Engineer: The target is a galectin from Bacteroidia: MVLSFNQNFPEKIINGTKIHTIHQDTTGRWKAGMKIQFATGARTEAYNQFHEAECTGVQDIEIRYTDMRGAVEIYIDGKHLGTWHRFMPPRSVNVADVLRLAVNDGFEGVTEFLNWFQRDFKGKVIHWTDVRY

The starting nanobody is: EVQLQESGGGLVQAGGSLRLSCAASGSGIRIKMMGWYRQAPGKQREVVAVITAAGSIYYVDSVKGRFTISRDNAKNTVYLQMNSLKPEDTAVYYCNVYVLGSNPTDEWGKGTLVTVSS

This is the structural model for those sequences.
Amino acid sequence: MVLSFNQNFPEKIINGTKIHTIHQDTTGRWKAGMKIQFATGARTEAYNQFHEAECTGVQDIEIRYTDMRGAVEIYIDGKHLGTWHRFMPPRSVNVADVLRLAVNDGFEGVTEFLNWFQRDFKGKVIHWTDVRY
Amino acid sequence: EVQLQESGGGLVQAGGSLRLSCAASGSGIRIKMMGWYRQAPGKQREVVAVITAAGSIYYVDSVKGRFTISRDNAKNTVYLQMNSLKPEDTAVYYCNVYVLGSNPTDEWGKGTLVTVSS
Repeated sequence: MVLSFNQNFPEKIINGTKIHTIHQDTTGRWKAGMKIQFATGARTEAYNQFHEAECTGVQDIEIRYTDMRGAVEIYIDGKHLGTWHRFMPPRSVNVADVLRLAVNDGFEGVTEFLNWFQRDFKGKVIHWTDVRY
Repeated sequence: EVQLQESGGGLVQAGGSLRLSCAASGSGIRIKMMGWYRQAPGKQREVVAVITAAGSIYYVDSVKGRFTISRDNAKNTVYLQMNSLKPEDTAVYYCNVYVLGSNPTDEWGKGTLVTVSS
């Protein structure tokens, strides 16, 4: 099954900087054991498969923007992973785990991650390593 | 394999300063994050400060304004400058390095004791 990526991610996937992806997967199509075809330009004439792996698992993710001082709450499989405060020095919980999520998804840190996920989000973490949250 | 060499711990009076350093060595290592954790007697290990490869920094609230984390990417070395030390900063300080690989791994130093006397 195909995962389509922005041109920023192929090198990061190939070199191991990005080890999972966060996708809406509204119908729940991704499961452990499925083949992943990593591509750019999906559904276009510029389609290019650049890598292959096996899905090793799927975890639910929720990114919840709150009204409280720019706090962003992150849940994995319904469990609170951590809270990041965008505008204030952090009263954050489990910031190290939030940083690990962001850098494992191929971002330089939590700020870049949240610039990508700018709103409430529900979806799946699609894994191709043994890392779990 | 990654090896970590920690230094800079010791005994210091309250209000004093110490600088910790941790050098990571190993063939072809690629580091995602480096940081310092600490464990006081009878307590769980807690994060003190973390710095990513891109320079993003986090501190636990109790050390903000007193501790400064930095890194030298060319030497794969992370530093923790600890100023205005308090007795509650007494702990074993552990270097942590999060290393790229087939599965990213945490590498931990052996720890260095920091004792702050009142």

Analyst: Every structure and every verdict on binding here is computed rather than measured.

Engineer: Numbering sequentially along each chain, the first candidate is Leu100→Tyr in the binder's CDR3, where leucine rests against target Gly16. What happens?

Analyst: The predicted effect is positive, and this becomes the baseline. Tyrosine lies against both Gly16 and Thr17 of the target. Binder Lys32 gains a hydrogen bond to the Gly16 backbone while losing contact with target Val103. Reaching more of this target loop probably explains the gain.

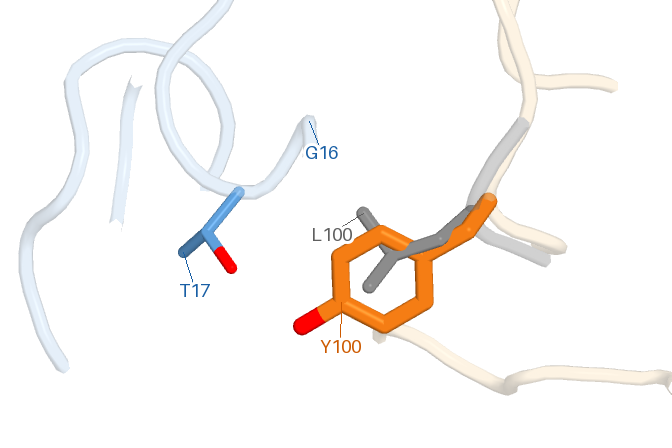
Leu100→Tyr beside target Gly16 and Thr17, with the old side chain gray, the new one orange and target residues blue. These views use one predicted model apiece and draw its polar contacts as dashes; the text goes by what most predictions agree on, which may be fewer bonds.

Engineer: In CDR2, Tyr59 only grazes target Pro90. What about Tyr59→Leu?

Analyst: Predicted binding is essentially unchanged, so the baseline keeps tyrosine. Leucine brushes Pro90 just as lightly, which suggests that neither side chain contributes much to the interface.

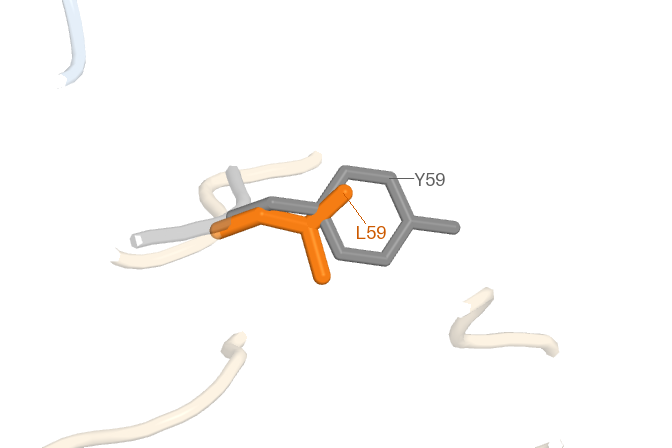
Tyr59→Leu, with no target residue near enough to be drawn.

Engineer: Pro104 in CDR3 sits against target Ile19 and Val131. How does Pro104→Gly fare?

Analyst: It is predicted to impair binding severely. Glycine retains only a faint touch on Val131, and binder Asn103 loses its hydrogen bond to the backbone of target Asp130. Contacts also shift around binder Lys32 and Thr52. Proline likely supplies both a compact nonpolar surface and a restraint on the loop, and glycine offers neither.

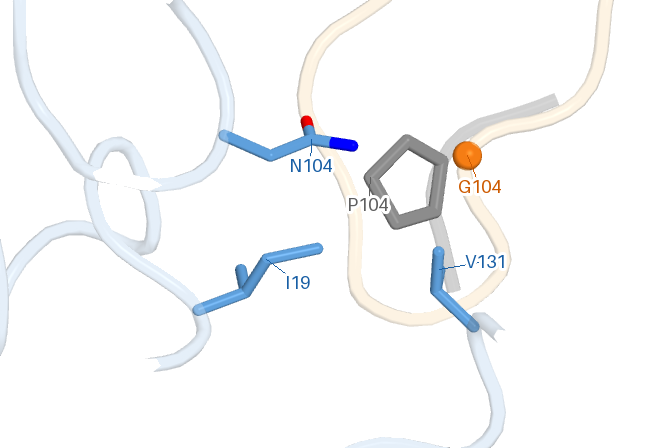
Pro104→Gly with target Ile19, Asn104 and Val131.

Engineer: And Pro104→Arg, beside those same nonpolar target residues?

Analyst: The predicted effect is strongly negative, so proline stays. This candidate cannot be placed reliably on the target, leaving its contacts unknown. A long, charged side chain may suit the nonpolar patch poorly, and like glycine it gives up proline's rigidity.

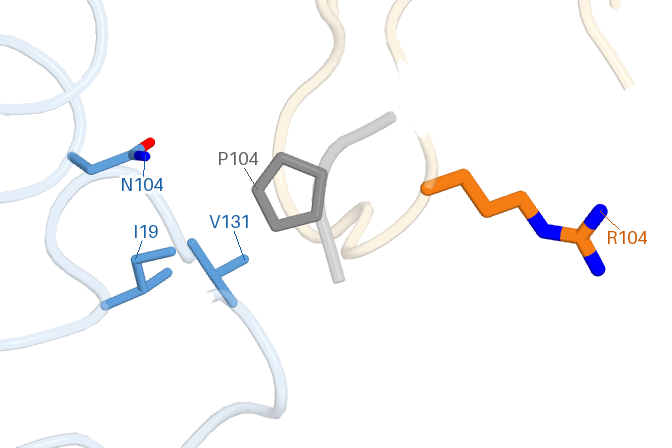
Pro104→Arg laid onto the earlier design's pose, with target Ile19, Asn104 and Val131.

Engineer: Tyr98 in CDR3 lies against target Arg100 and Asn104, and hydrogen bonds to the latter. What does Tyr98→Gln do?

Analyst: Predicted binding falls sharply, and the replacement is dropped. No trustworthy arrangement of the complex emerges. Glutamine can form hydrogen bonds, but it is shorter and has no ring, so it may be unable to reproduce tyrosine's fit against this target helix.

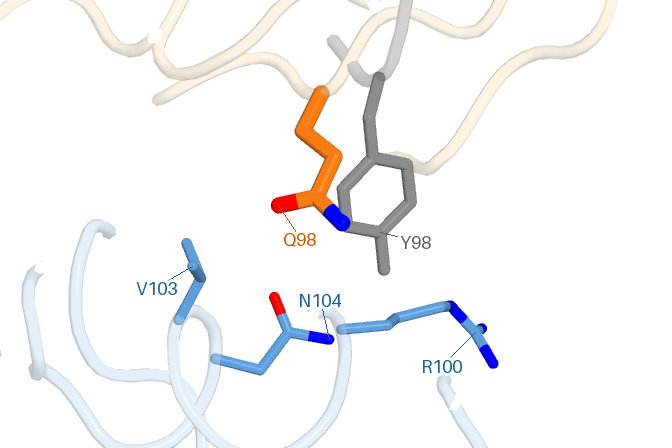
Tyr98→Gln with target Arg100, Val103 and Asn104.

Engineer: Ser56 in CDR2 hydrogen bonds to the backbone of target Glu108. What about Ser56→Tyr?

Analyst: This is predicted to improve binding, and it joins Tyr100 in the baseline. The serine's bond goes, but tyrosine spreads across target Leu99, Glu108, Gly109 and Thr111 and hydrogen bonds to Thr111. Binder framework residue Asp61 also picks up contact with target Pro89. The ring seems to cover surface that serine cannot reach while still offering a hydroxyl.

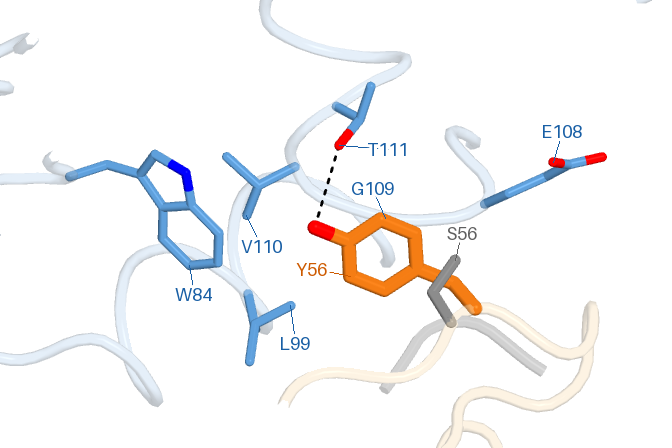
Ser56→Tyr among target Trp84, Leu99, Glu108, Gly109, Val110 and Thr111.

Engineer: With that ring now touching target Leu99, Glu108, Gly109 and Thr111, what follows from Tyr56→Thr?

Analyst: A large loss in predicted binding, so tyrosine remains. Threonine only skims Glu108. Binder Lys32 loses its bond to target Gly16, and a hydrogen bond gained between binder Asn96 and target Arg100 does not compensate. Taken with serine, this suggests that a hydroxyl on a short side chain cannot stand in for the ring's breadth and reach.

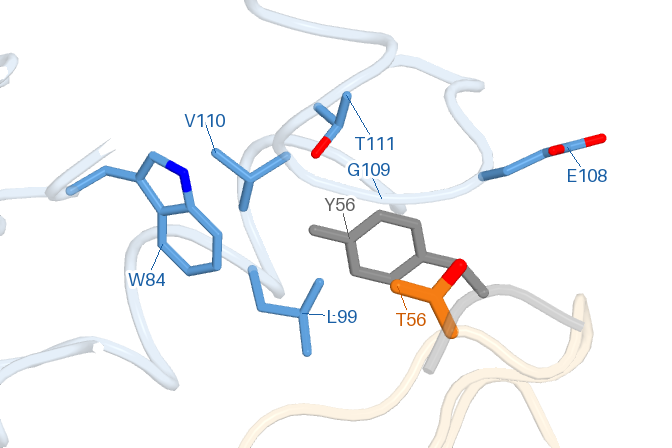
Tyr56→Thr among target Trp84, Leu99, Glu108, Gly109, Val110 and Thr111.

Engineer: Met33 in CDR1 nestles against target Leu99 and Arg100. How does Met33→Leu compare?

Analyst: Its predicted effect is strongly negative, and the baseline stands. Leucine touches both residues and adds target Val103, but binder Thr52 loses Val103 and binder Tyr56 loses Leu99. Binder Lys32 also loses its bond to target Gly16, though binder Asn96 gains one to Arg100. Branched leucine may unsettle neighbors that flexible methionine accommodates.

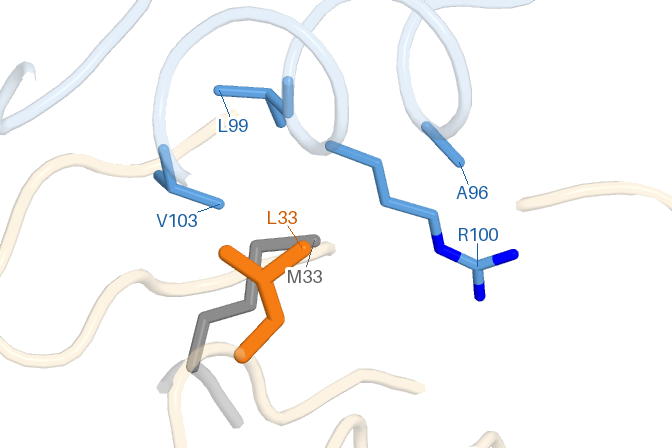
Met33→Leu against target Ala96, Leu99, Arg100 and Val103.

Engineer: Asn103 in CDR3 contacts target Asp130, hydrogen bonding to its side chain and to the backbones of Asp130 and Val131. What about Asn103→Pro?

Analyst: The replacement is predicted to improve binding and is carried forward. Proline gives up those hydrogen bonds and settles against Asp130 and Val131. Together with binder Pro104, it may hold CDR3 in a shape that fits the target. The lost bonds may have been worth little if water competes for them.

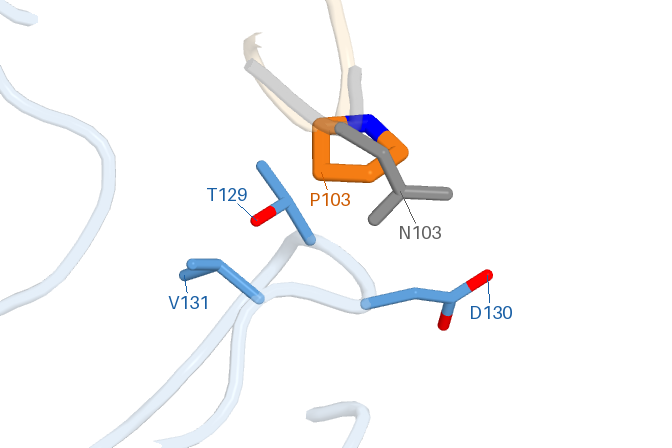
Asn103→Pro beside target Thr129, Asp130 and Val131.

Engineer: In this new baseline, binder Met33 still touches target Leu99 and Arg100. What does Met33→Leu do here?

Analyst: Again it is predicted to impair binding greatly, and methionine is kept. Leucine touches target Leu99 and Val103 but not Arg100. Binder Thr52 shifts from Val103 to Leu99, binder Tyr37 leaves target Ala96, and binder Lys32 loses its bond to target Gly16. The repeated disturbance suggests that shape matters here as well as hydrophobicity.

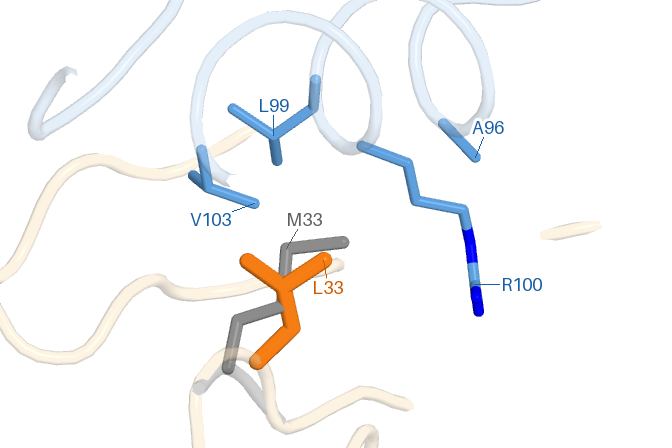
Met33→Leu in the later baseline, with target Ala96, Leu99, Arg100 and Val103.

Engineer: Ile57 in CDR2 has no consistent contact with the target. What comes of Ile57→Thr?

Analyst: The predicted effect is negative, so isoleucine stays. Threonine makes no lasting contact either, so direct interactions do not explain the result. Neighboring binder Tyr56 no longer rests against target Thr111, which hints that isoleucine helps position it.

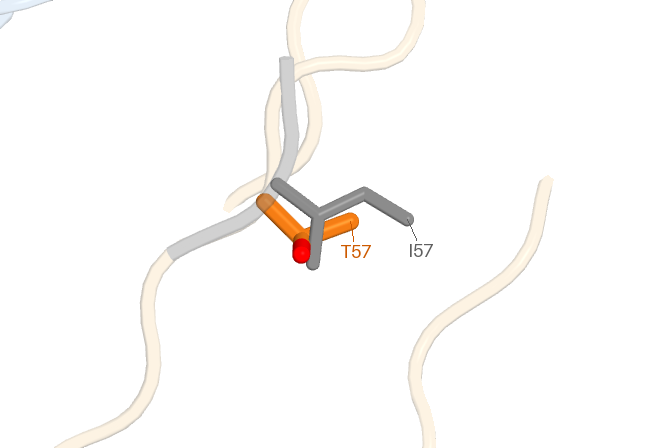
Ile57→Thr, with no target residue close enough to show.

Engineer: Arg30 in CDR1 hydrogen bonds to the backbone of target Asn15. How about Arg30→Met?

Analyst: Binding is predicted to weaken, and the baseline keeps arginine. Methionine finds no stable partner on the target, and contact with target Val131 passes from binder Pro103 to Pro104. The likely cost is that methionine's side chain cannot donate a hydrogen bond to a backbone carbonyl.

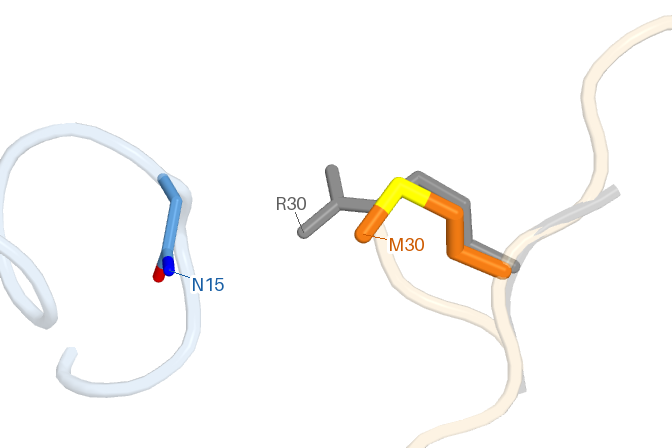
Arg30→Met near target Asn15.

Engineer: Binder Tyr98 currently leans on target Arg100 and hydrogen bonds to target Asn104. What happens with Tyr98→Trp?

Analyst: The predicted effect is heavily negative, and tyrosine is retained. There is no dependable pose from which to read contacts. Tryptophan is aromatic but bulkier, and it lacks the hydroxyl. Since glutamine also fares badly, the site seems to need tyrosine's particular combination of ring size and polar tip.

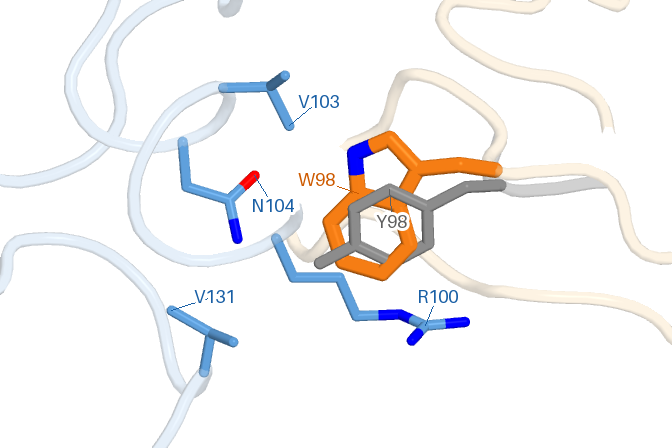
Tyr98→Trp laid onto the earlier design's pose, with target Arg100, Val103, Asn104 and Val131.

Engineer: Thr52 in CDR2 touches target Val103 and hydrogen bonds to the backbone of target Glu108. What about Thr52→Val?

Analyst: It is predicted to impair binding and is not adopted. Valine has nearly the same shape and keeps the Val103 contact, but loses the bond. Binder Tyr56 also lets go of target Thr111, and binder Pro103 of target Asp130. Threonine's hydroxyl probably anchors CDR2 against the target backbone.

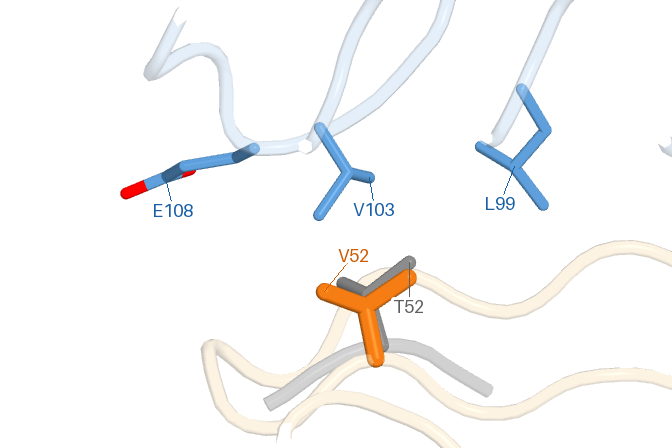
Thr52→Val with target Leu99, Val103 and Glu108.

Engineer: Lys32 in CDR1 lies along target Thr17, hydrogen bonding to the target's Gly16 and Thr17 backbones and its Asn104 side chain. How does Lys32→Leu fare?

Analyst: Predicted binding drops steeply, so lysine stays. The candidate's position on the target is too uncertain to interpret. Lysine's amino group appears to link the target's loop and helix, a job that a shorter, nonpolar side chain cannot do.

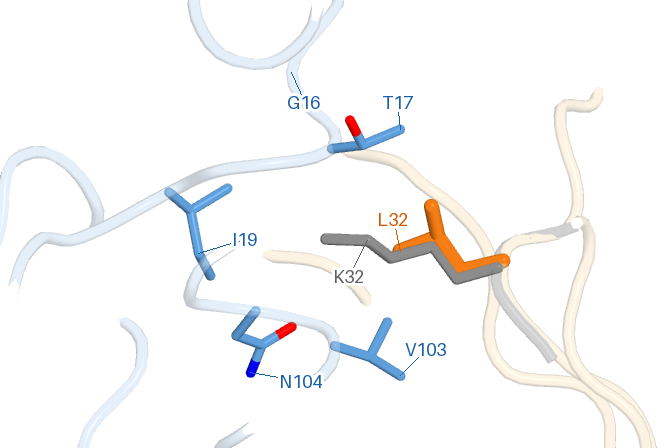
Lys32→Leu among target Gly16, Thr17, Ile19, Val103 and Asn104.

Engineer: Binder Tyr100 covers target Gly16 and Thr17, and in this baseline also hydrogen bonds to Thr17. What does Tyr100→Lys do?

Analyst: The predicted effect is roughly neutral, and the baseline keeps tyrosine. Lysine preserves the Gly16 contact and the Thr17 bond, and adds a bond to the backbone of target Asn15. Binder Lys32 now leans on target Asn104 instead of Thr17. Length and a polar tip, which both have over leucine, may matter more here than a ring.

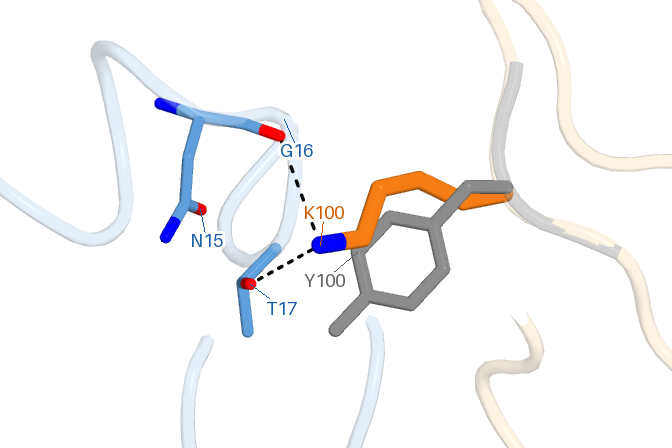
Tyr100→Lys beside target Asn15, Gly16 and Thr17.

Engineer: Ser102 in CDR3 makes only glancing contact with target Thr129. And Ser102→Lys?

Analyst: That is predicted to impair binding severely, so serine remains. No reliable complex emerges, and serine's slight contact does not explain so large a loss. Perhaps the loop needs a small residue there to keep its shape.

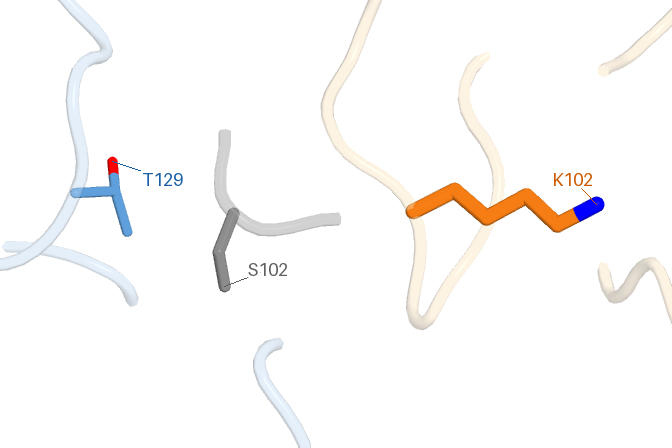
Ser102→Lys laid onto the earlier design's pose, near target Thr129.

Engineer: Which design comes out best overall?

Analyst: The one carrying Ser56→Tyr + Leu100→Tyr + Asn103→Pro. It is predicted to bind far better than the starting nanobody, and its interface is modelled with confidence. Its sequence is: EVQLQESGGGLVQAGGSLRLSCAASGSGIRIKMMGWYRQAPGKQREVVAVITAAGYIYYVDSVKGRFTISRDNAKNTVYLQMNSLKPEDTAVYYCNVYVYGSPPTDEWGKGTLVTVSS

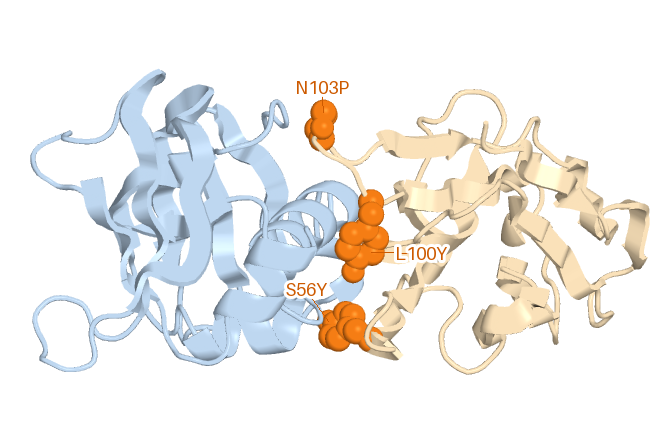
The whole final complex, with the target pale blue, the binder pale orange and the side chains that differ from the start as orange spheres.

Engineer: So what does this target want from a binder?

Analyst: The predictions favor a close fit along the target helix bearing Leu99, Arg100, Val103 and Asn104. On the binder, that means flexible Met33, the ring and hydroxyl of Tyr98, and the small, hydrogen-bonding Thr52, with broad Tyr56 extending the contact to target Thr111. Binder Val50 and Tyr58 also rest on target Leu99, and binder Asp106 forms a salt bridge with target Arg100, though no candidate tests these.

Around target Asn15 to Thr17, they favor long side chains with polar tips: binder Arg30, Lys32, and tyrosine or lysine at 100. Toward target Ile19, Asp130 and Val131, they favor compact, rigid prolines at binder 103 and 104.

They weigh against shrinking binder Tyr56, removing the hydrogen-bonding groups at 30, 32 or 52, and putting long, positively charged residues at 102 or 104. They also disfavor seemingly mild replacements: leucine at 33, tryptophan at 98, and threonine at 57, even though that position has no consistent contact with the target.